# Tuning a minibinder against serine/threonine protein phosphatase 1

The starting design was a 65-residue minibinder that laid its strands and loops against a largely helical patch of serine/threonine protein phosphatase 1 from Enterobacteriaceae. Every structure and binding outcome here was computed, not measured.

Target sequence: MKQPAPVYQRIAGHQWRHIWLSGDIHGCLEQLRRKLWHCRFDPWRDLLISVGDVIDRGPQSLRCLQLLEQHWVRAVRGNHEQMAMDALAFQQMSLWLMNGGDWFIALADNQQKQAKTALEKCQHLPFILEVHSRTGKHVIAHADYPDDVYEWQKDVDLHQVLLRCTGNSGHYHLFFF

Starting binder: MKRQKIEIANPDSPGEILEFDVVELEVAKISDELYFLRVLEESGERVIVFVTKKQLEAAIEKFNS

Folding the sequences together gives this model.
């Protein structure tokens, strides 16, 4: 944790047709694919914002991690991304493996290289995203950060449809704005 | 102009095939294994579906046949 990390990043909401907010993905790419199909998501015009925790537990963590590199995705850093970065940087894997990081050791060598590269880029993920739209400013943060502004996030109000669902293990939320 | 159809597995109901009459087909690569297909149908509507590499290869093979 010696490298400086951005505290927040600002997004000009008017640049996008629709801005969709996703809850924890945890490697569940197939569920994400179905939600994007349902909302008619257009990666040429729409933005997907993730609240972090895109990896671990679920079966397709590497593929979910690779989504973070796309121009149509923004994310805040989650606990699981930080845990993975710390594990690789300090070669202390036990905490990560206890929390669903076993997918990494199951990867072939070339895929492990891809995962390491993508995880190193997570050091550039902000802890807070601010979305500026015609209706105001909306703040998105992962709940466990020290500068957590949870009270500010409960009223994320973009011009799009907002869906909030409480998920169980293996489920995630896709918020439509 | 060449009339073409593309077949894509329904993301909502695995095992069901969706079929589209294609005017224009665009592909956006996400990774080595993942792609978006953007299909312009004869109706003028656009359909966008998130596909695997295998699904893309199958769709392109039929589209060019």
């Amino acid at each position: 944790m010696k490298q400086p990390a951005p505290v927040y990043q600002r997004i000009a909401g008017h640049q996008w047709r629709h801005i969709w907010l996703s809850g924890d993905i945890h490697g569940c790419l197939e569920q994400l694919r179905r939600k994007l199909w349902h909302c008619r998501f257009d990666p040429w015009r729409d933005l997907l914002i993730s609240v972090g925790d895109v990896i671990d537990r679920g079966p397709q963590s590497l593929r979910c991690l690779q989504l973070l590199e796309q121009h149509w995705v923004r994310a805040v850093r989650g606990n699981h991304e930080q845990m993975a970065m710390d594990a690789l940087a300090f070669q202390q894997m036990s905490l990560w493996l206890m929390n669903g990081g076993d997918w990494f050791i199951a990867l072939a060598d070339n895929q492990q290289k891809q995962a390491k590269t993508a995880l190193e880029k997570c050091q550039h993920l902000p802890f807070i995203l601010e979305v500026h739209s015609r209706t105001g400013k909306h703040v998105i943060a992962h709940a466990d950060y020290p500068d957590d502004v949870y009270e500010w996030q409960k009223d994320v109000d973009l011009h799009q449809v907002l869906l909030r669902c409480t998920g169980n293990s293996g489920h995630y939320h896709l918020f439509f704005f | 102009m060449k009339r073409q159809k593309i077949e894509i597995a329904n993301p909502d109901s695995p095992g069901e095939i969706l079929e589209f009459d294609v005017v224009e087909l665009e592909v956006a690569k996400i990774s080595d294994e993942l792609y978006f297909l953007r299909v312009l149908e004869e109706s003028g509507e656009r359909v966008i579906v998130f596909v695997t590499k295998k699904q893309l290869e199958a769709a392109i093979e039929k589209f060019n046949s």

The binder's Pro11, Asp12, Leu18, Val47 and Val49 gathered around the target's Trp37. Binder Ala28, Ile30, Phe36 and Arg38 met the target loops bearing Pro43, Trp44 and Trp72, while binder Glu33, Leu34 and Phe50 faced the helices carrying target Leu29, Arg33 and Arg63.

Each mutant was made from the best design so far, which I'll call the baseline, and compared with it.

## 1. Asp12Tyr

Binder Asp12, in a loop, hydrogen-bonded to the target's Trp37 and His38 and rested against the histidine. Set against the baseline, the tyrosine mutant was a weaker predicted binder. It had no reliable docked structure, but a plausible explanation is that a bulky ring could not stand in for a compact hydrogen-bond acceptor.

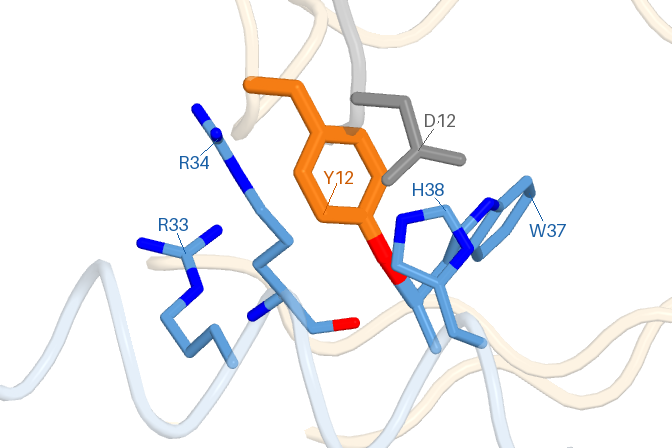
Asp12Tyr beside target Trp37 and His38, with the old side chain in gray, the new one in orange and target residues in blue. Only one of the repeated predictions is pictured each time, with dashes for its possible hydrogen bonds; the discussion ignores those that don't recur across predictions.

## 2. Ser31Arg

Ser31, on the binder's second strand, only grazed target Gln66. Arginine here was an affinity-reducing change in the prediction, and the binder's placement became uncertain. A long cation may have been unwelcome so near the target's Arg63.

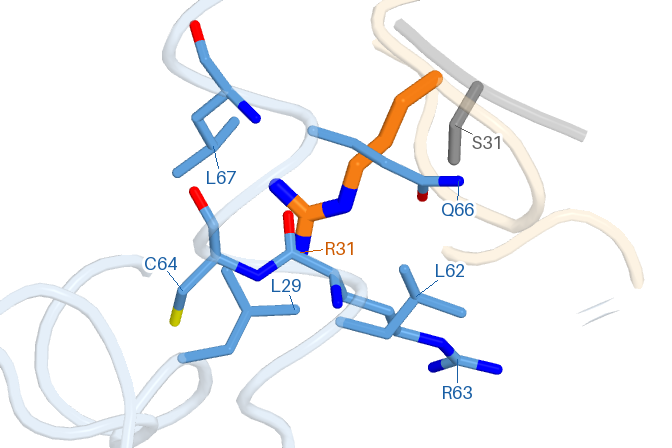
Ser31Arg, overlaid on the earlier design's pose, with target Arg63, Gln66 and Leu67.

## 3. Pro11Arg + Arg38Tyr

Binder Pro11 lay in a loop against target Arg34 and Trp37. Binder Arg38, on the third strand, paired with target Asp42 and leaned on Trp44. Given both mutations, the model expected diminished binding and settled on no clear arrangement. Charge repulsion near target Arg34 or the missing ion pair could have contributed, but neither mutation was tested alone.

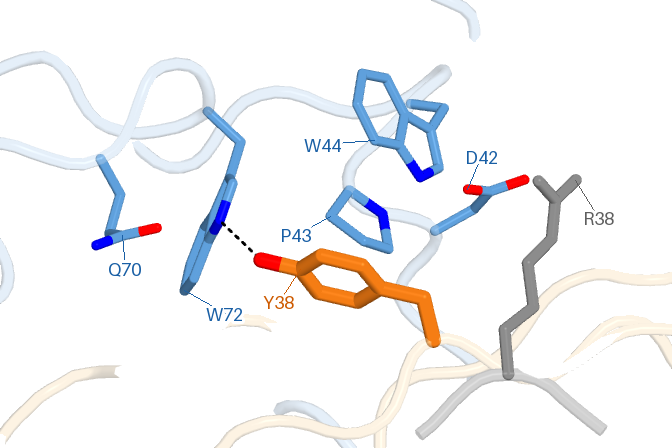
Arg38Tyr with target Asp42, Pro43 and Trp44.

## 4. Asp12Phe

This mutant again replaced the binder aspartate that hydrogen-bonded to target Trp37 and His38. With phenylalanine, predicted binding was worse, and no dependable complex emerged. Since tyrosine fared similarly, this loop position probably suited a small polar group better than an aromatic ring.

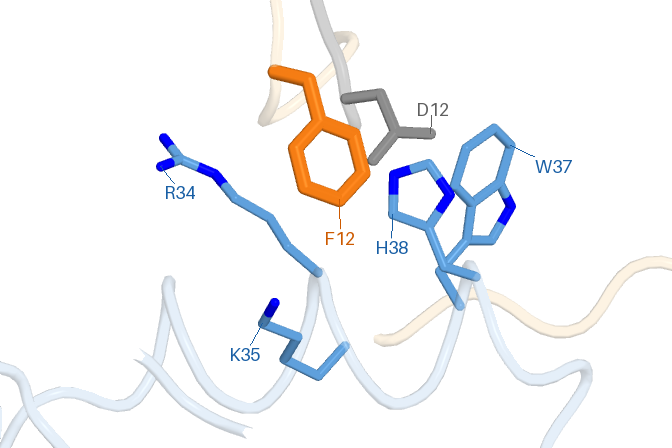
Asp12Phe with target Arg34, Trp37 and His38.

## 5. Leu18Gln + Ser31Leu

On the binder's second strand, Leu18 packed against target Trp37 and Ser31 brushed Gln66. For the double mutant, predicted association was disfavored relative to the baseline, with no trustworthy pose to inspect. Glutamine may have covered the indole poorly, or leucine may have crowded position 31, where arginine had also fared badly.

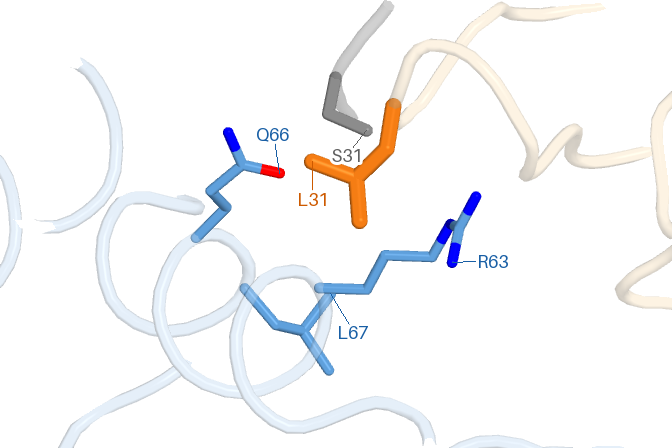
Ser31Leu with target Arg63, Gln66 and Leu67.

## 6. Val51Ile

Val51, on the binder's fourth strand, made only glancing contact with target Arg33. The isoleucine mutant was computed to be a roughly equivalent binder, so valine stayed. Isoleucine was just as marginal to the interface, and its extra carbon apparently found nothing useful to touch.

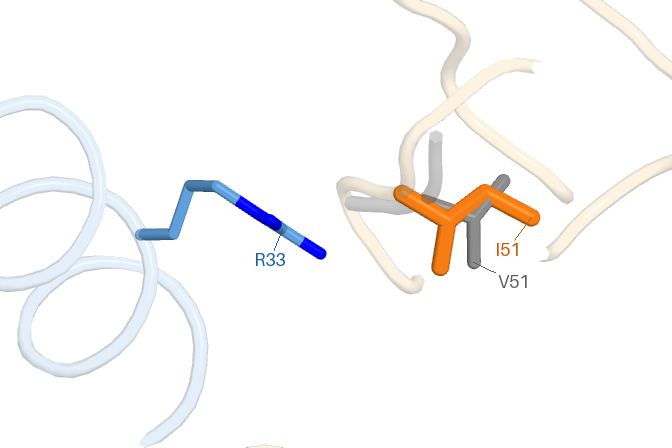
Val51Ile with target Arg33.

## 7. Leu34Ile

Binder Leu34, on the third strand, sat against the target's Leu29 and Arg63. Isoleucine was modelled as an affinity-reducing change, and the docking became unreliable. The two side chains are similarly hydrophobic, so branching closer to the backbone may have spoiled the fit.

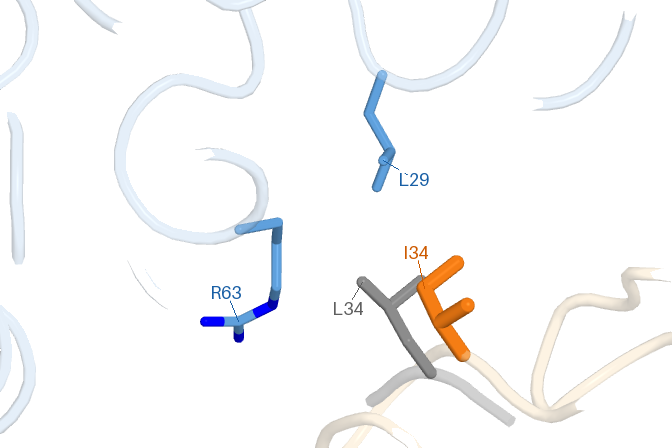
Leu34Ile with target Leu29 and Arg63.

## 8. Val49Tyr

Val49, on the binder's fourth strand, was among the residues surrounding target Trp37. Given tyrosine, the model expected weaker binding and could not place the binder with confidence. Stacking on a tryptophan takes room, which this already crowded spot perhaps lacked.

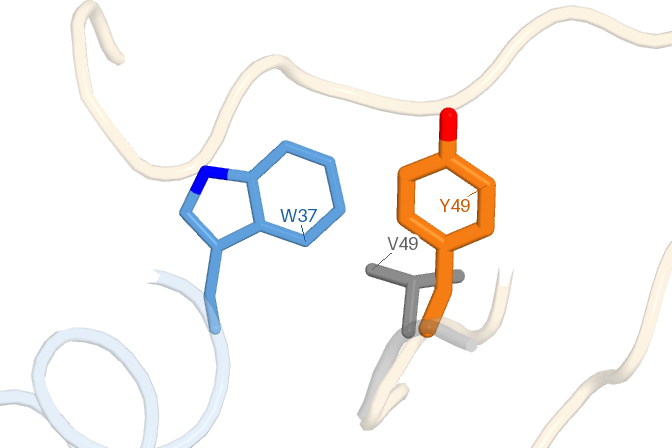
Val49Tyr with target Trp37.

## 9. Phe20Asn + Leu34Met

Binder Phe20, on the second strand, skimmed target Trp37, while binder Leu34 contacted target Leu29 and Arg63. Under this pair, computed binding was worse, with no convincing bound structure. Methionine offered the arginine no complementary charge, and losing the phenylalanine may have disturbed the binder's own packing, but the effects could not be separated.

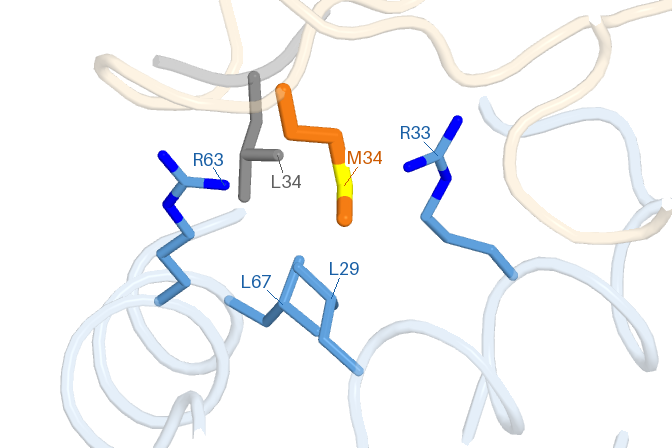
Leu34Met, overlaid on the earlier design's pose, with target Leu29, Arg33 and Arg63.

## 10. Glu26Asp + Leu34Asp

Glu26, on the binder's second strand, hardly reached target Trp44, and binder Leu34 still lay against target Leu29 and Arg63. For the binder carrying both aspartates, predicted association was strongly favored over the baseline. Both were carried forward.

Asp26 remained peripheral, but Asp34 formed a salt bridge with target Arg63. Binder Ile30 and Phe50 picked up packing on target Leu67, while binder Arg38 lost its salt bridge to Asp42. Pairing a carboxylate with the arginine is the likeliest explanation, and would fit the poor showing of uncharged replacements at 34, though a contribution from Asp26 cannot be excluded.

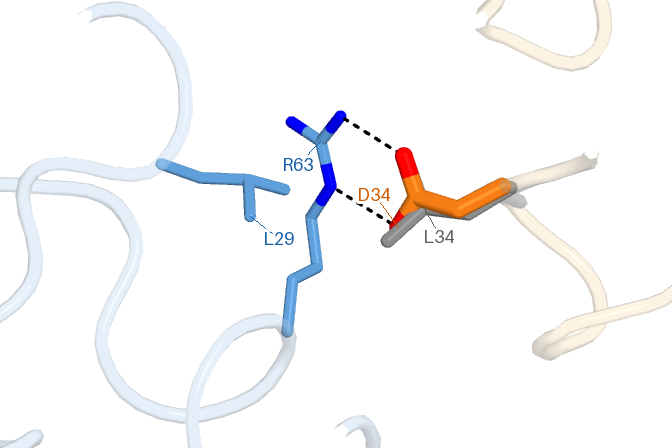
Leu34Asp with target Leu29 and Arg63.

## 11. Ile30Ser + Thr52Asp

Binder Ile30, on the second strand, packed against target Leu67, Gln70 and Trp72, with a backbone hydrogen bond to Gln70. Thr52, on the binder's fourth strand, lightly touched target Arg33 and Arg63. Against the new baseline, this mutant was a weaker predicted binder.

Ser30 kept the backbone bond and the Trp72 contact but no longer packed on Leu67 or Gln70, and Asp52 formed no salt bridge. Other contacts shifted both ways, with binder Phe50 leaving target Leu36 and Leu67. Lost hydrophobic coverage seems a reasonable cause, although neither mutation was isolated.

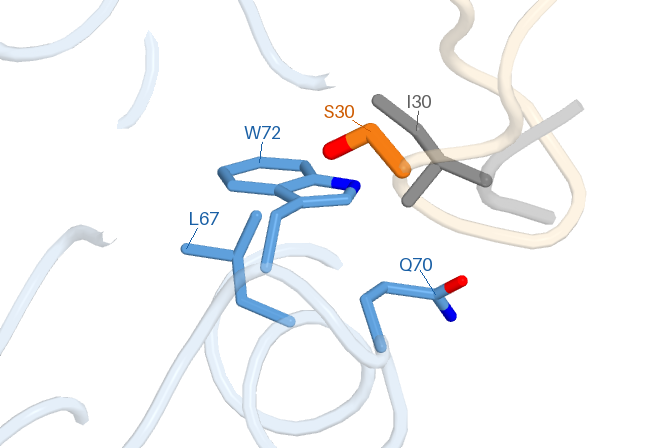
Ile30Ser with target Leu67, Gln70 and Trp72.

## 12. Thr52Tyr

Here binder Thr52, with its faint contacts to target Arg33 and Arg63, was changed alone. Tyrosine was an affinity-enhancing change in the model and joined the baseline.

Tyr52 packed against target Glu30 and hydrogen-bonded to it, probably because the ring spanned a gap that threonine could not. Elsewhere, binder Asp26 and Ala28 settled onto target Trp44 and Pro43, respectively. Binder Asp12 traded target His38 for a salt bridge with Arg34, and Pro11 slipped off Trp37.

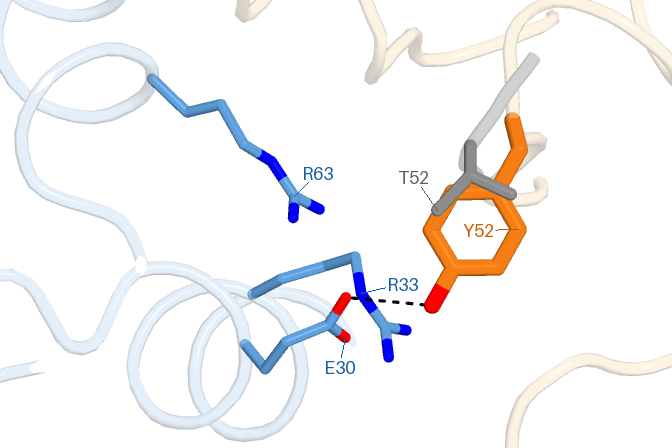
Thr52Tyr with target Glu30, Arg33 and Arg63.

## 13. Phe50Pro

In this baseline, Phe50 on the binder's fourth strand packed only against target Arg33. Given proline, the model expected improved binding, and the mutation was kept.

Pro50 packed on target Trp37 and made a backbone hydrogen bond to Arg33. Binder Pro11 regained target Trp37, and Asp12 left Arg34 to hydrogen-bond with Trp37 and His38, while binder Phe36 lost Trp44. Proline often disrupts strands, but here its compact, rigid ring may have held the backbone carbonyl in a useful position.

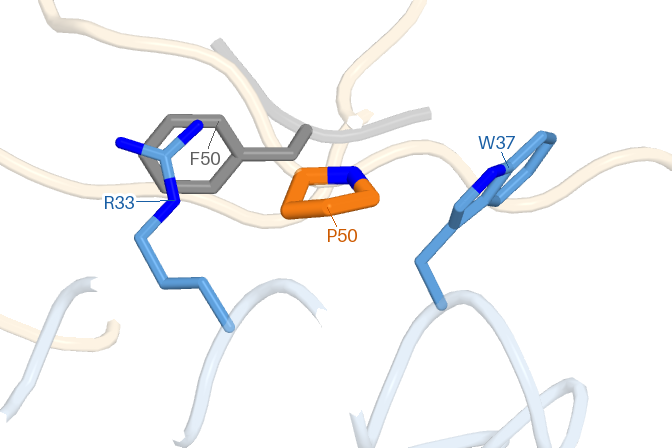
Phe50Pro with target Arg33 and Trp37.

## 14. Phe36Gln

Binder Phe36, on the third strand, nestled among the target's Leu36, Phe41, Pro43 and Trp72. With glutamine, predicted binding was far worse, and no credible pose remained. A flexible polar amide was presumably a poor substitute for a ring in such a hydrophobic pocket.

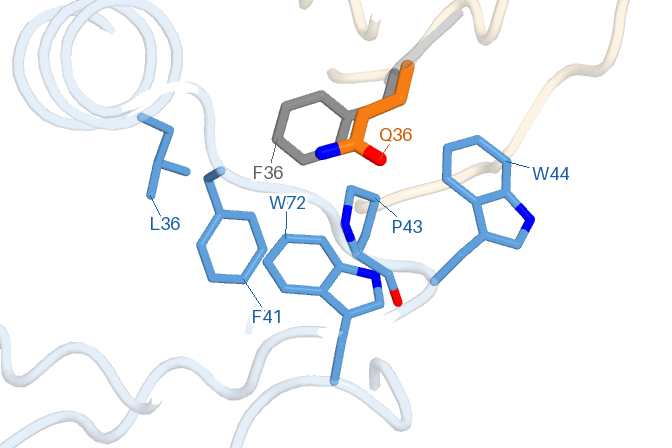
Phe36Gln, overlaid on the earlier design's pose, with target Leu36, Phe41, Pro43 and Trp72.

## 15. Tyr52Trp

Binder Tyr52 by now packed against and hydrogen-bonded to both target Glu30 and Arg33. With tryptophan, predicted association was about on par with the baseline, so tyrosine was retained.

Trp52 preserved the packing without the hydrogen bonds. Binder Asp12 shifted from target His38 toward Trp37, and Pro50 added packing on Arg33. This suggests that aromatic coverage mattered more at position 52 than the hydroxyl did.

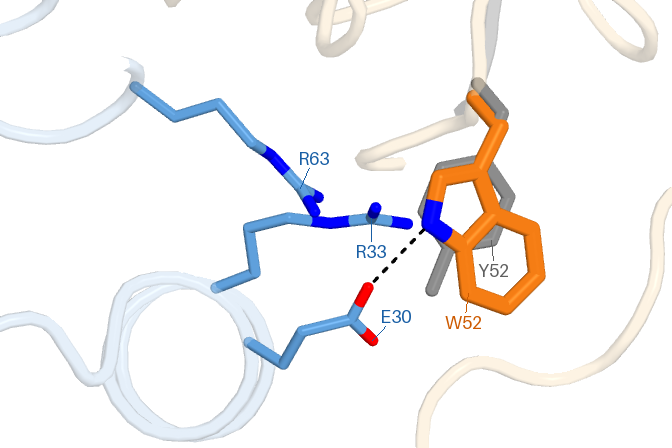
Tyr52Trp with target Glu30, Arg33 and Arg63.

## 16. Glu33Asp + Phe36His

Binder Glu33, in a loop, lay along target Arg63 and formed a salt bridge with it, while binder Phe36 occupied the hydrophobic pocket. The double mutant was a weaker predicted binder than the baseline.

The shorter Asp33 scarcely reached Arg63. His36 still touched target Pro43 and Trp72 but lost Leu36 and Phe41. Either loss could have mattered, and the second agrees with glutamine in suggesting that the pocket disfavored polar side chains.

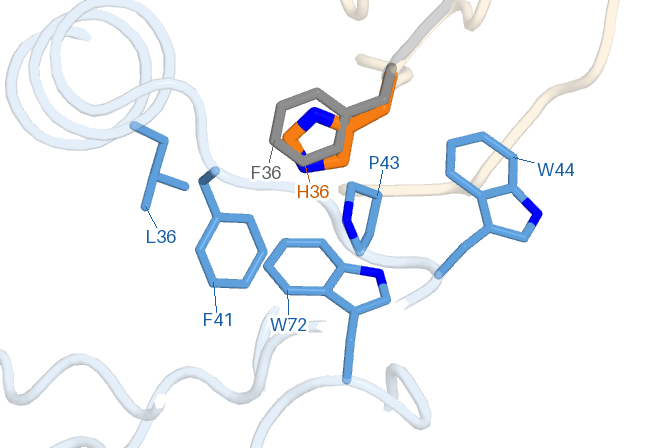
Phe36His with target Leu36, Phe41, Pro43 and Trp72.

## 17. Pro50Leu

Binder Pro50 rested on target Trp37, with its backbone hydrogen-bonded to Arg33. Leucine was predicted to be an affinity-reducing change.

Leu50 packed more broadly, against target Arg33, Leu36 and Trp37, but the backbone bond disappeared. So did binder Tyr52's hydrogen bond to Arg33, Leu18's packing on Trp37 and Asp12's on His38, although binder Phe36 regained Trp44. Like phenylalanine, leucine may have been too bulky to let its neighbors seat well.

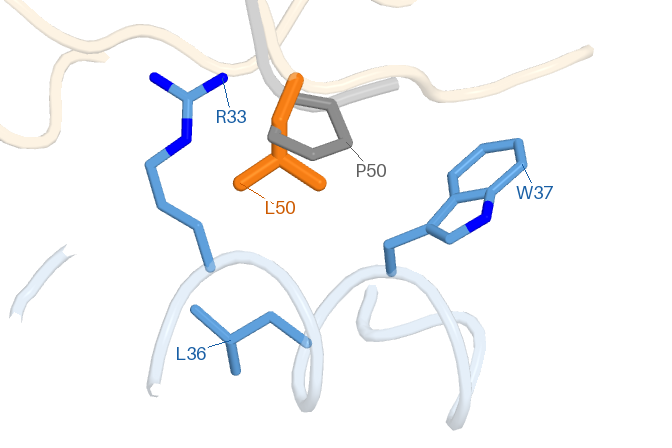
Pro50Leu with target Arg33, Leu36 and Trp37.

## 18. Val27Phe

Val27, on the binder's second strand, only brushed target Trp44. Given phenylalanine, the model expected essentially unaltered binding, and valine stayed. The ring engaged Trp44 no further, probably because this position lay at the interface's edge. Binder Tyr52 lost its hydrogen bond to target Arg33 at no evident cost.

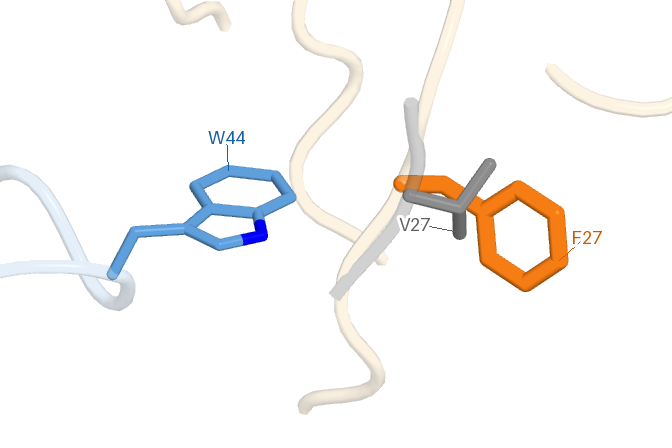
Val27Phe with target Trp44.

## The final design and what the target wants

The best design was mutant 13, carrying Glu26Asp + Leu34Asp + Phe50Pro + Thr52Tyr. Its interface was modelled with confidence, and its predicted binding was far better than the starting design's.

Final binder: MKRQKIEIANPDSPGEILEFDVVELDVAKISDEDYFLRVLEESGERVIVPVYKKQLEAAIEKFNS

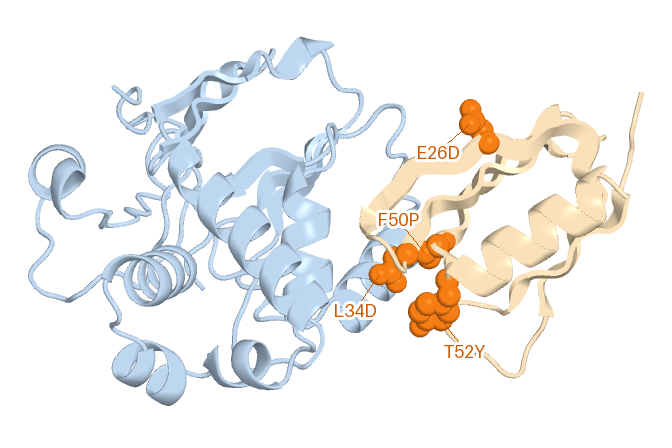
The whole final complex, with the target in pale blue, the binder in pale orange and side chains that differ from the start as orange spheres.

The predictions favor acidic side chains facing the target's arginines. In the final model, binder Glu33 paired with target Arg63, and binder Asp34 bridged Arg33 and Arg63 despite the nearby negative charge of target Glu30. Placement seems to matter, since aspartate at binder position 33 or 52 made no salt bridge.

They also favor hydrophobic packing around target Trp72. Binder Phe36 in the pocket had the clearest support, and Ile30 beside it probably helped. Around target Trp37, the preferred set was binder Pro11, Asp12, Leu18, Val49 and Pro50, while a large aromatic at binder position 52 suited target Glu30 and Arg33. The substitutions tried at binder positions 27 and 51 made little difference.

Going by these predictions, the things to avoid in the binder are polar residues at 36, aromatic rings at 12 or 49, bulky replacements for Pro50 and, more tentatively, large side chains at 31 or hydrophobic ones at 34.